How does a nanobody grip a patch that is oily in the middle but bordered by charges and hydroxyl groups? The site on this bacterial anti-sigma factor antagonist, formed mostly by helices, poses that problem: a binder must cover nonpolar side chains without stranding polar groups away from water.

Target: MLNGDSIMEEKQINFTEKDINEVTVMCIKDERLDSRISHLYKQEFVKMKDAGIHDVVVDLSDVDFIDSSGLGSLLLGRRLFTADEGDLRIVGAHEKVSKMFEIAKLDRVFEFFDDLDSAVESFNEADV

Starting nanobody: EVQLVESGGGLVQAGGSLRLSCVASGIIISIHILAWYRQPPGNERDWVATIIEDFTNYADSVKGRFTVSRDNAKNTLYLQMNSLEPEDTATYYCWDLDTDIWGQGTLVTVSS

The predicted pose of the binder on its target:
């Protein structure tokens, strides 16, 4: 019978979203961005694209761990937004998470920022 | 247990082509970051290419000549190497980021 009802909770994600100067900021509140939930974040990025959102900042300040699946979800988001001449830019990645981007050779694929204001303002400089 | 097994290496003349394979077991390659590295004789391992789902990235030295791809049904990663140069001579390794597991390598020798 059903004995793993608590096992099914891993299908939920926790994030907040706000707009700053027409840039959508997604603050991921899950401590682990991994295979248990990465597909749900992919779905969120698809929803954003379908809603016409293409200038996105992902705040990873609360994220302590990321694996291939998590990195893959961010790459999907970036691909979706760059197809609409936007981007997915990263703020708040701590040392351990930043190192995963480097190891994966994705450190030159994404743009990284130390603070949210710089990340948001970067979308105004895309004319060059 | 996670295993990566490379094959397809050999001797080829400059300008030629080879296709390397990396058969994975114990992981589902469609959701993993996988990479090709190579170690030229007497040198350190150098990054060649990375693949995540449909995303690919290449070292400048191989861009336009090498193509990484995968067959999810066969759980196999490929490296198509065209316009080979003597400088491409190396042992080629497949690597999985999440497990930090390497294959045993397959030797590619490009003669002039």
């Amino acid at each position: 019978m059903l004995n793993g009802d608590s096992i099914m909770e891993e299908k939920q994600i926790n994030f907040t979203e706000k707009d700053i100067n027409e840039v959508t900021v997604m603050c991921i509140k899950d401590e682990r961005l991994d295979s248990r939930i990465s597909h749900l974040y992919k779905q969120e990025f698809v929803k954003m694209k379908d809603a016409g959102i293409h200038d996105v900042v992902v705040d990873l300040s609360d994220v302590d761990f990321i694996d291939s699946s998590g990195l893959g979800s961010l790459l999907l988001g970036r691909r979706l937004f760059t197809a609409d001449e936007g981007d997915l830019r990263i703020v708040g990645a701590h040392e351990k998470v930043s190192k995963m981007f480097e190891i994966a050779k994705l450190d030159r694929v994404f743009e990284f920022f130390d603070d949210l204001d710089s990340a948001v303002e970067s979308f105004n400089e895309a004319d060059v | 247990e996670v295993q990566l097994v490379e094959s397809g290496g050999g001797l080829v003349q400059a300008g030629g082509s080879l296709r390397l394979s990396c058969v994975a077991s114990g992981i589902i390659i469609s959701i993993h970051i996988l990479a090709w590295y190579r170690q030229p004789p007497g040198n350190e391992r150098d990054w060649v290419a990375t693949i995540i789902e449909d995303f690919t990235n290449y070292a400048d030295s191989v861009k336009g000549r090498f193509t990484v791809s995968r067959d999810n049904a066969k759980n196999t990663l490929y490296l198509q190497m065209n316009s080979l140069e003597p400088e491409d001579t190396a042992t080629y390794y497949c690597w999985d980021l999440d497990t930090d597991i390497w294959g045993q390598g397959t030797l590619v020798t490009v003669s002039s």

Numbering runs sequentially along each chain, with no antibody scheme. Every structure and binding verdict here comes from computation, and none from experiment.

At the start, binder I52 and F55 in CDR2 cover target L75 and L106, while E53 and D54 form salt bridges with target K42 and R79. In CDR3, binder W95 and L97 rest on target I103. Binder I33 in CDR1 and D98 in CDR3 both hydrogen-bond to target S68. Each round mutates the working design, the best so far.

Round 1. What do D54Q and F55A do in CDR2?

Result: The predicted effect is strongly negative, and no reliable pose emerges. Glutamine lacks the charge that paired with target R79, and alanine is too short to replace a ring covering target L75, L106 and V109. Either loss could be responsible.

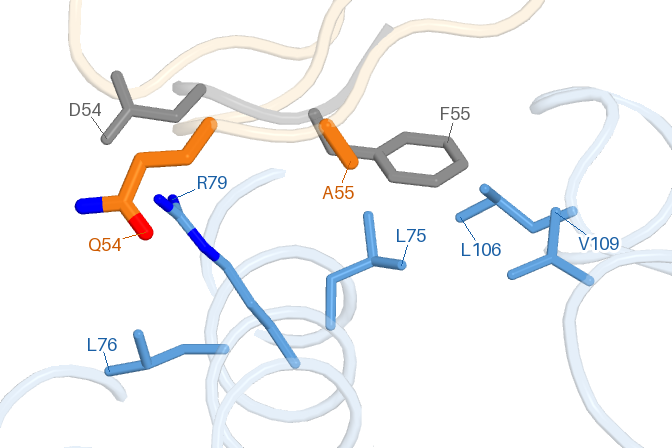
F55A and D54Q overlaid on the earlier pose near target L75, R79 and L106, with old side chains gray, new ones orange and target residues blue. Dashes in these pictures mark polar contacts in a single prediction; the discussion ignores those that don't recur across predictions.

Round 2. How does the binder respond to H32N in CDR1 and T50K in CDR2?

Result: The pair is predicted to weaken binding greatly, leaving the pose uncertain. H32 only grazed target S68, and T50 target A104 and K105. The new lysine may be repelled by K105, though it is not tested alone.

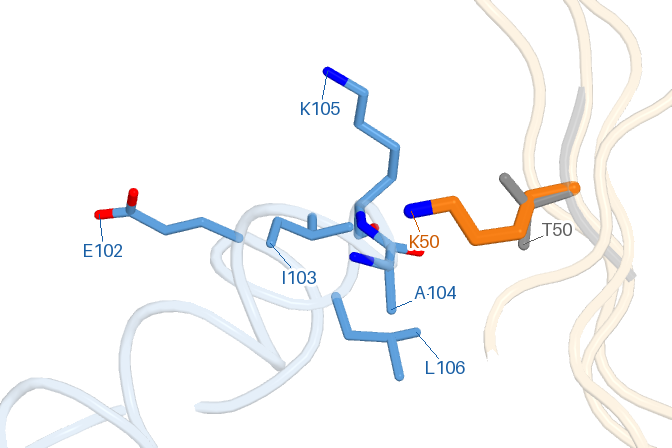
T50K overlaid on the earlier pose beside target A104 and K105.

Round 3. What follows from I52Y with F55Q?

Result: Predicted binding weakens sharply, with no dependable placement. Both original residues lay against target L75 and L106. Tyrosine may crowd these leucines, and glutamine is a polar partner for an oily surface.

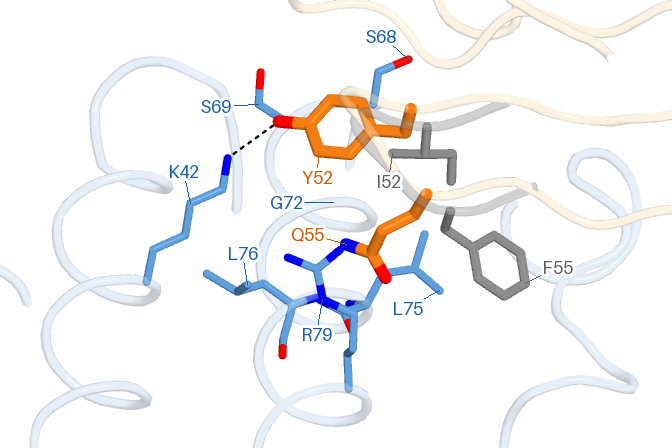
I52Y and F55Q with target G72, L75 and R79.

Round 4. What happens with H32Y and E53V?

Result: The predicted effect is large and negative. Y32 brushes target S68 as histidine did, but valine cannot keep the salt bridge to target K42, a plausible cause. Binder I33 also loses its backbone hydrogen bond to S68, and F55 leaves target L75.

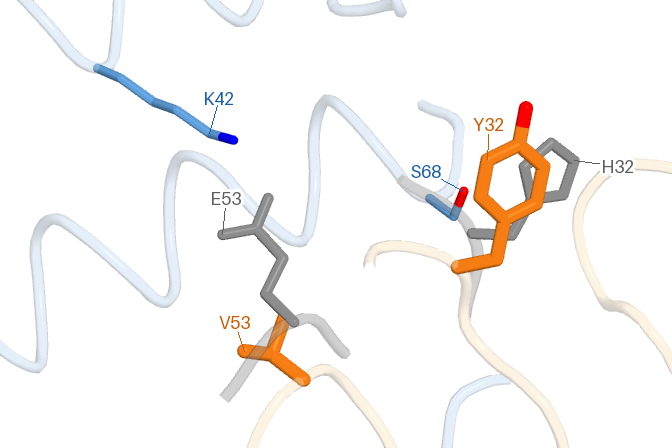
E53V and H32Y with target K42 and S68.

Round 5. How does F55Y fare alongside D98N?

Result: This combination is predicted to weaken binding. Y55 keeps the ring's contacts, whereas N98 gives up aspartate's hydrogen bonds to target S68. The backbone bond to S68 also moves from binder I33 to I31. Suspicion falls on position 98, although neutralizing it removes a like charge near target D67.

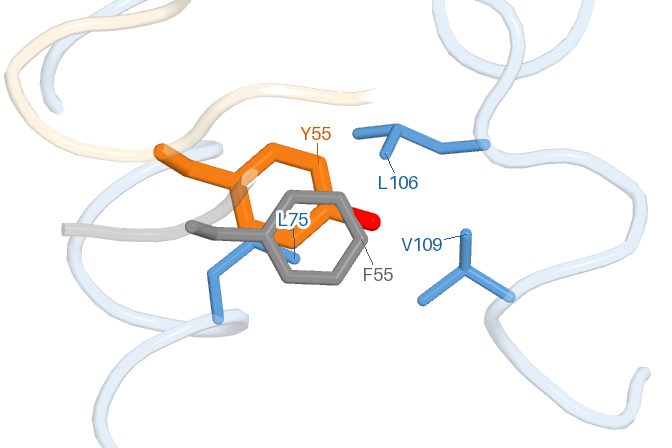
F55Y against target L75, L106 and V109.

Round 6. And F55Y alongside D98F?

Result: Here the predicted effect is strongly negative, and the pose is unresolved. Only position 98 differs from round 5, so phenylalanine appears to suit it less than asparagine, perhaps because a bulky ring cannot supply the hydrogen bonds to target S68.

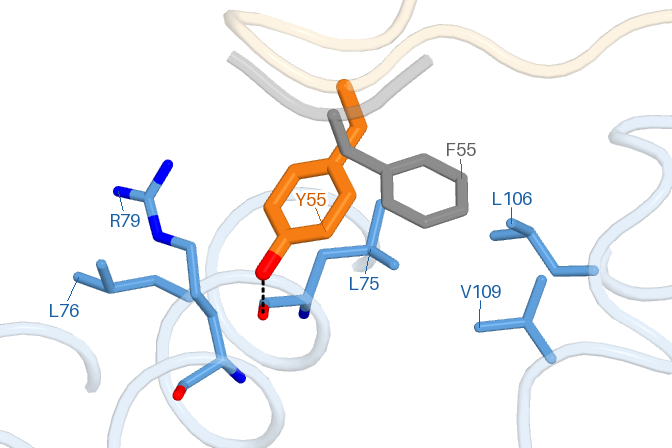
F55Y near target L75, R79, L106 and V109.

Round 7. What does L97Y do by itself in CDR3?

Result: Predicted binding is essentially unchanged. Leucine touched target M100, I103 and A104. Tyrosine keeps the last two, reaches target D67 and L71, and hydrogen-bonds to the M100 backbone. The cost of taking its hydroxyl out of water may offset these gains. Leucine stays.

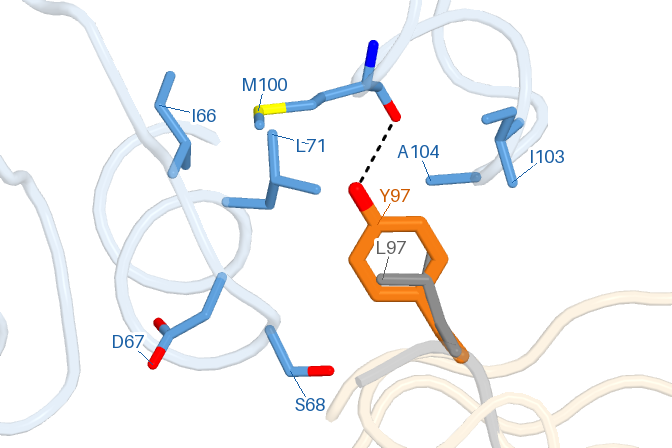
L97Y among target D67, L71, M100, I103 and A104.

Round 8. What comes of F55L with L97V?

Result: A large weakening is predicted, and no trustworthy pose is found. Both side chains stay nonpolar but shrink, possibly leaving gaps over target L75 and L106 on one side and M100 and I103 on the other.

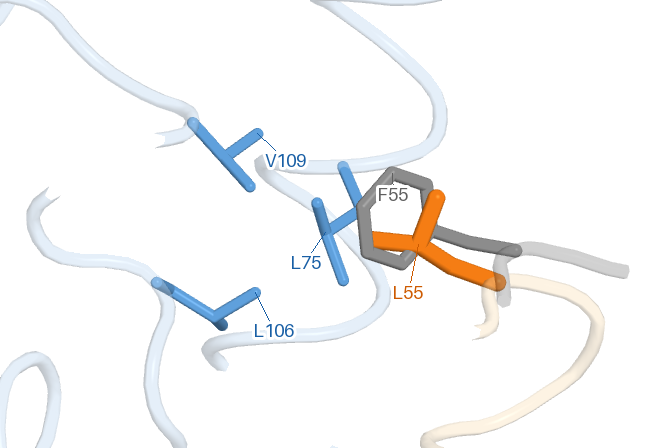
F55L with target L75, L106 and V109.

Round 9. What is the effect of H32T and T50E?

Result: The predicted effect is neutral. Two glancing contacts become closer ones: T32 hydrogen-bonds to target S68, and E50 lies against target K105, though without a salt bridge. Neither mutation is kept.

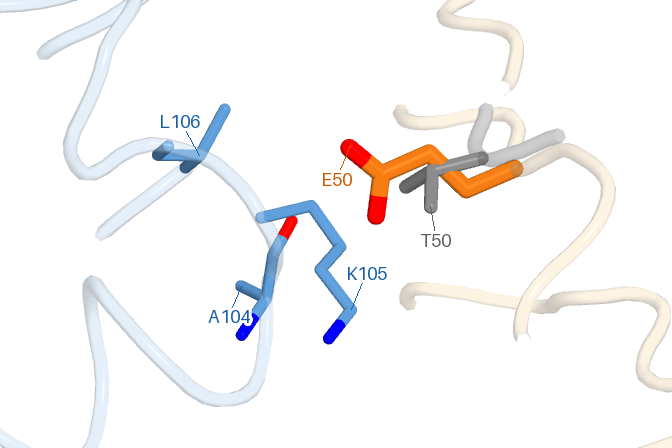
T50E beside target A104, K105 and L106.

Round 10. How does I29F in CDR1 fare?

Result: It is predicted to strengthen binding and enters the working design. Neither residue makes steady contact with the target, so contacts do not explain the gain. An influence on loop shape is one possibility.

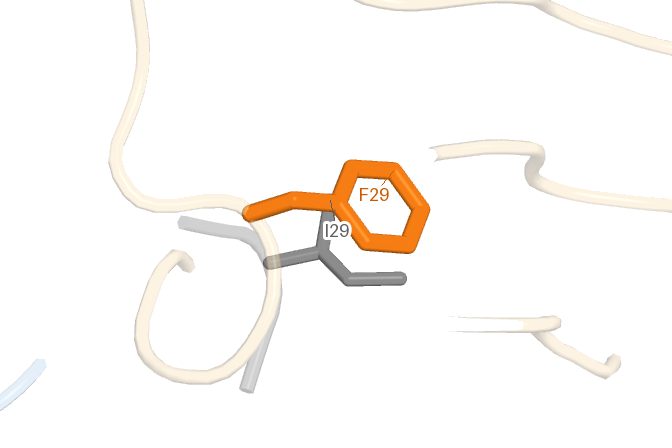
I29F, with no target residue near enough to draw.

Round 11. What if two acids trade lengths, through E53D and D98E?

Result: The predicted effect is negative. D53 still pairs with target K42. E98 bonds to the side chain of target S68 but loses the bond to its backbone, and binder I33 loses its S68 hydrogen bond and its contact with target L71. The longer acid may disturb this arrangement.

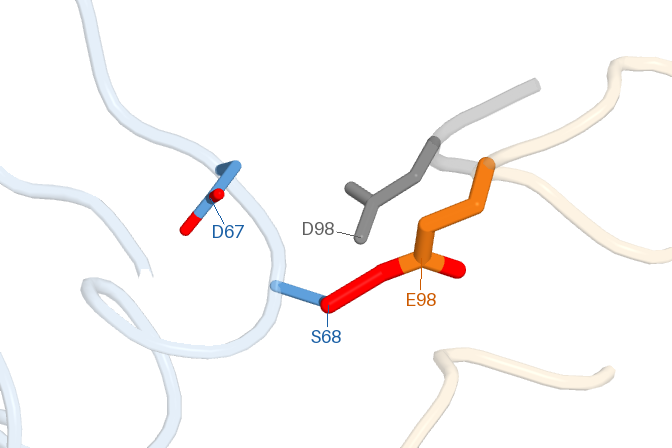
D98E near target D67 and S68.

Round 12. What do I31A and I52V do together?

Result: They are predicted to strengthen binding, and both are carried forward. I31 skimmed target S35, S68 and S69; A31 makes a backbone hydrogen bond to S68, while binder I33 loses its own. V52 keeps target L75 but releases L106, and binder D98 no longer sits close to target D67. Less bulk may let the loops settle better, though the credit cannot be divided.

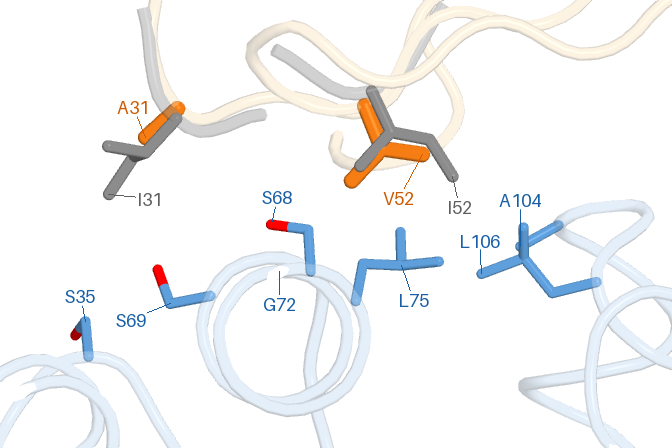
I52V and I31A with target S68, S69, L75 and L106.

Round 13. What happens when I33V accompanies L97Y?

Result: Binding is predicted to weaken. V33 gains a backbone hydrogen bond to target S68 and contact with A104, while Y97 trades target M100 for L71. L97Y was neutral earlier, which hints at valine, but the working design has since changed.

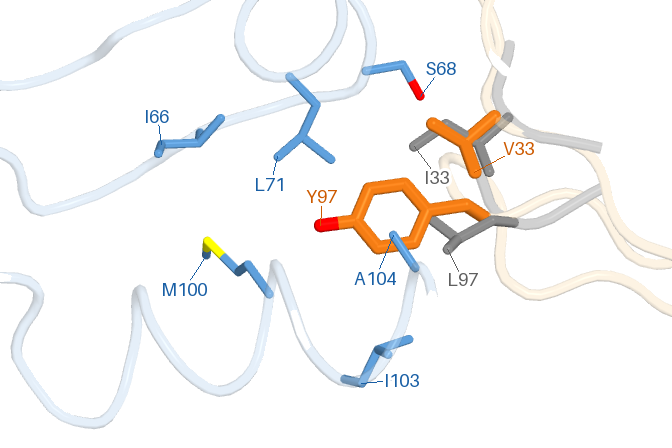
L97Y and I33V with target S68, L71, M100 and A104.

Round 14. And when I33V accompanies F55Y?

Result: The predicted effect is negative. V33 makes the same gains, but Y55 loses target L75, binder L97 loses target I103, and binder D98 again approaches target D67. Valine is common to both setbacks, though never isolated.

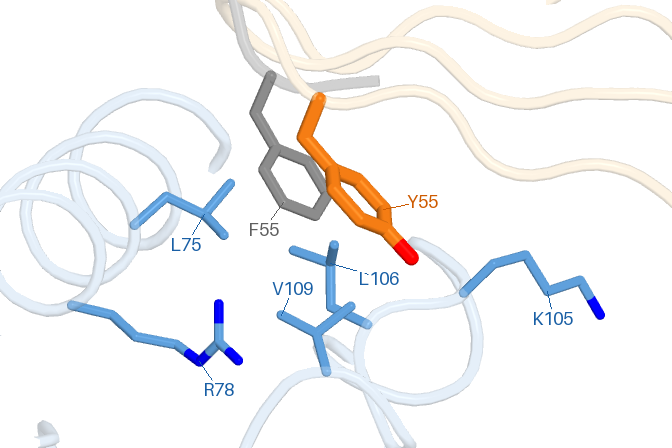
F55Y with target L75, L106 and V109.

Round 15. What does D98N do alone?

Result: This single mutation is predicted to weaken binding greatly. Both residues hydrogen-bond to target S68, so the contacts alone do not explain it. A charged carboxylate may accept that bond more strongly than a similarly sized amide.

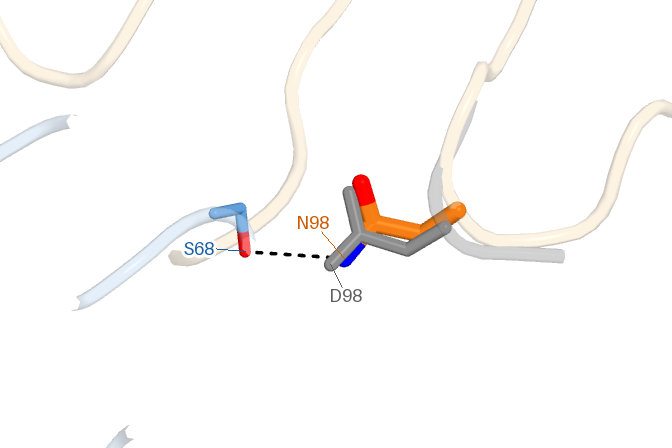
D98N beside target S68.

Round 16. How do T56P and N57L fare in CDR2?

Result: The predicted effect is positive, and the working design takes both. Position 56 has no steady target contact either way. L57 replaces a hydrogen bond to the backbone of target K105 with packing against K105 and V109. Binder I33 regains its S68 bond and L71 contact, and framework W47 reaches target R108, although binder F55 leaves L106 and V109. Leucine may suit this nonpolar edge, and proline may stiffen the loop.

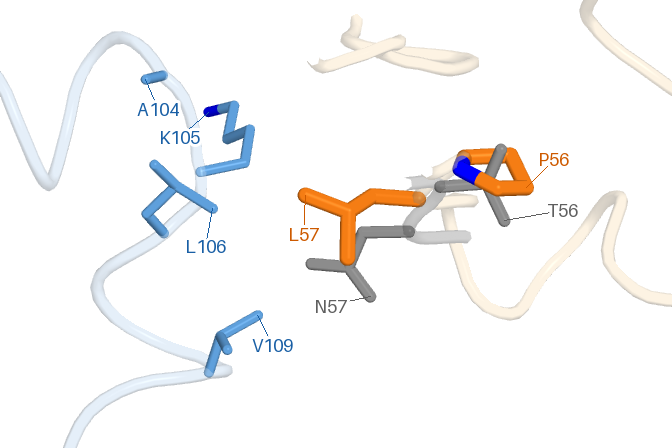
N57L and T56P near target K105, L106 and V109.

Round 17. What follows from A31F and I33D?

Result: Predicted binding weakens severely, with no credible pose. Aspartate puts a charge where isoleucine covered target L71 and A104, and phenylalanine adds bulk where alanine just met target S68 and S69. Either could disrupt the fit.

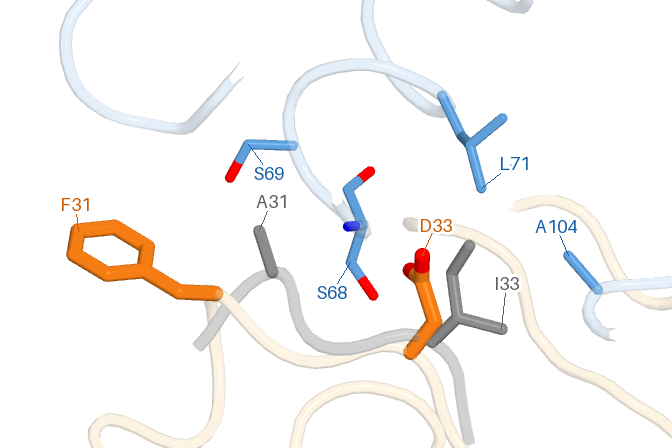
I33D and A31F overlaid on the earlier pose near target S68, S69, L71 and A104.

Round 18. What is the effect of V52I with D98K?

Result: The pair is predicted to weaken binding. I52 covers target L75 and L106, as valine now does. K98 loses its hold on target S68, and binder I33 loses its S68 bond and its contacts with L71 and A104. Losing aspartate is the likelier cause.

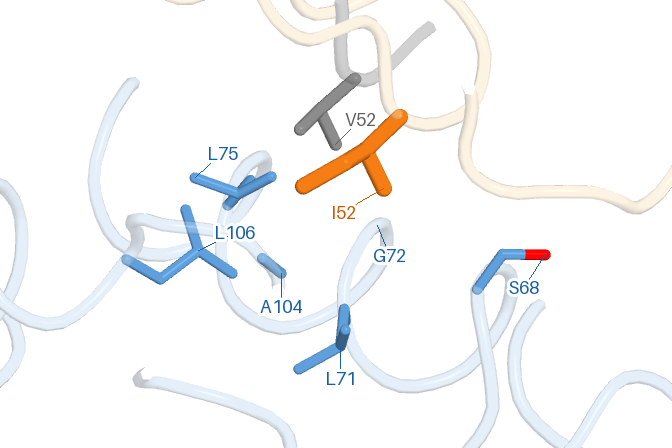
V52I with target G72, L75 and L106.

Round 19. What do T50S and D98P do?

Result: A strongly negative effect is predicted. S50 grazes target A104 and K105 much as threonine did, but proline keeps none of aspartate's bonds to target S68. Binder A31 and H32 bond to that serine instead, and binder D54 loses target R79, suggesting a shifted pose.

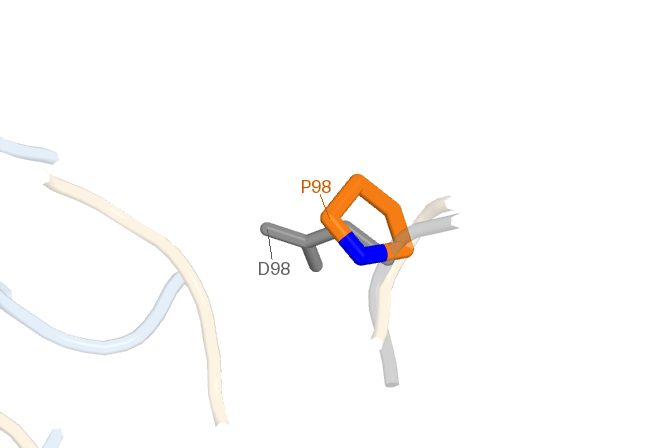
D98P, with the old binder overlaid on the new pose and no target residue near enough to draw.

The best design is that of round 16, carrying I29F, I31A, I52V, T56P and N57L. It has a confidently modelled interface and is predicted to bind far better than the start.

Final nanobody: EVQLVESGGGLVQAGGSLRLSCVASGIIFSAHILAWYRQPPGNERDWVATIVEDFPLYADSVKGRFTVSRDNAKNTLYLQMNSLEPEDTATYYCWDLDTDIWGQGTLVTVSS

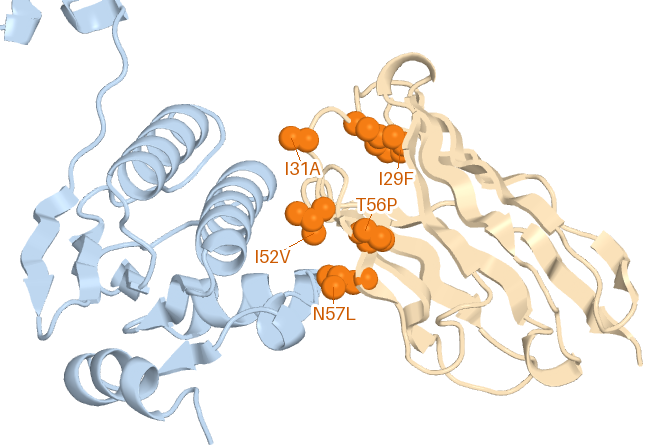
The final complex, with the target pale blue, the binder pale orange and side chains that differ from the start as orange spheres.

What does this target want? The predictions favor nonpolar cover across its middle: binder I33 on target L71 and A104, V52 and F55 on L75, L57 on K105 and V109, and W95 and L97 on I103. Around that, they favor binder acids E53, D54 and D60 facing target K42, R79 and R108. Target S68 is best served by the binder's I33 backbone and by aspartate at 98, the clearest side-chain preference. Binder F29 helps without steady contact, while A31 and P56 are supported only as halves of pairs.

The predictions argue against replacing binder D98 and, less firmly because the mutations came in pairs, against replacing F55 or I33, neutralizing E53 or D54, putting lysine at 50, or adding bulk at 31 or 52.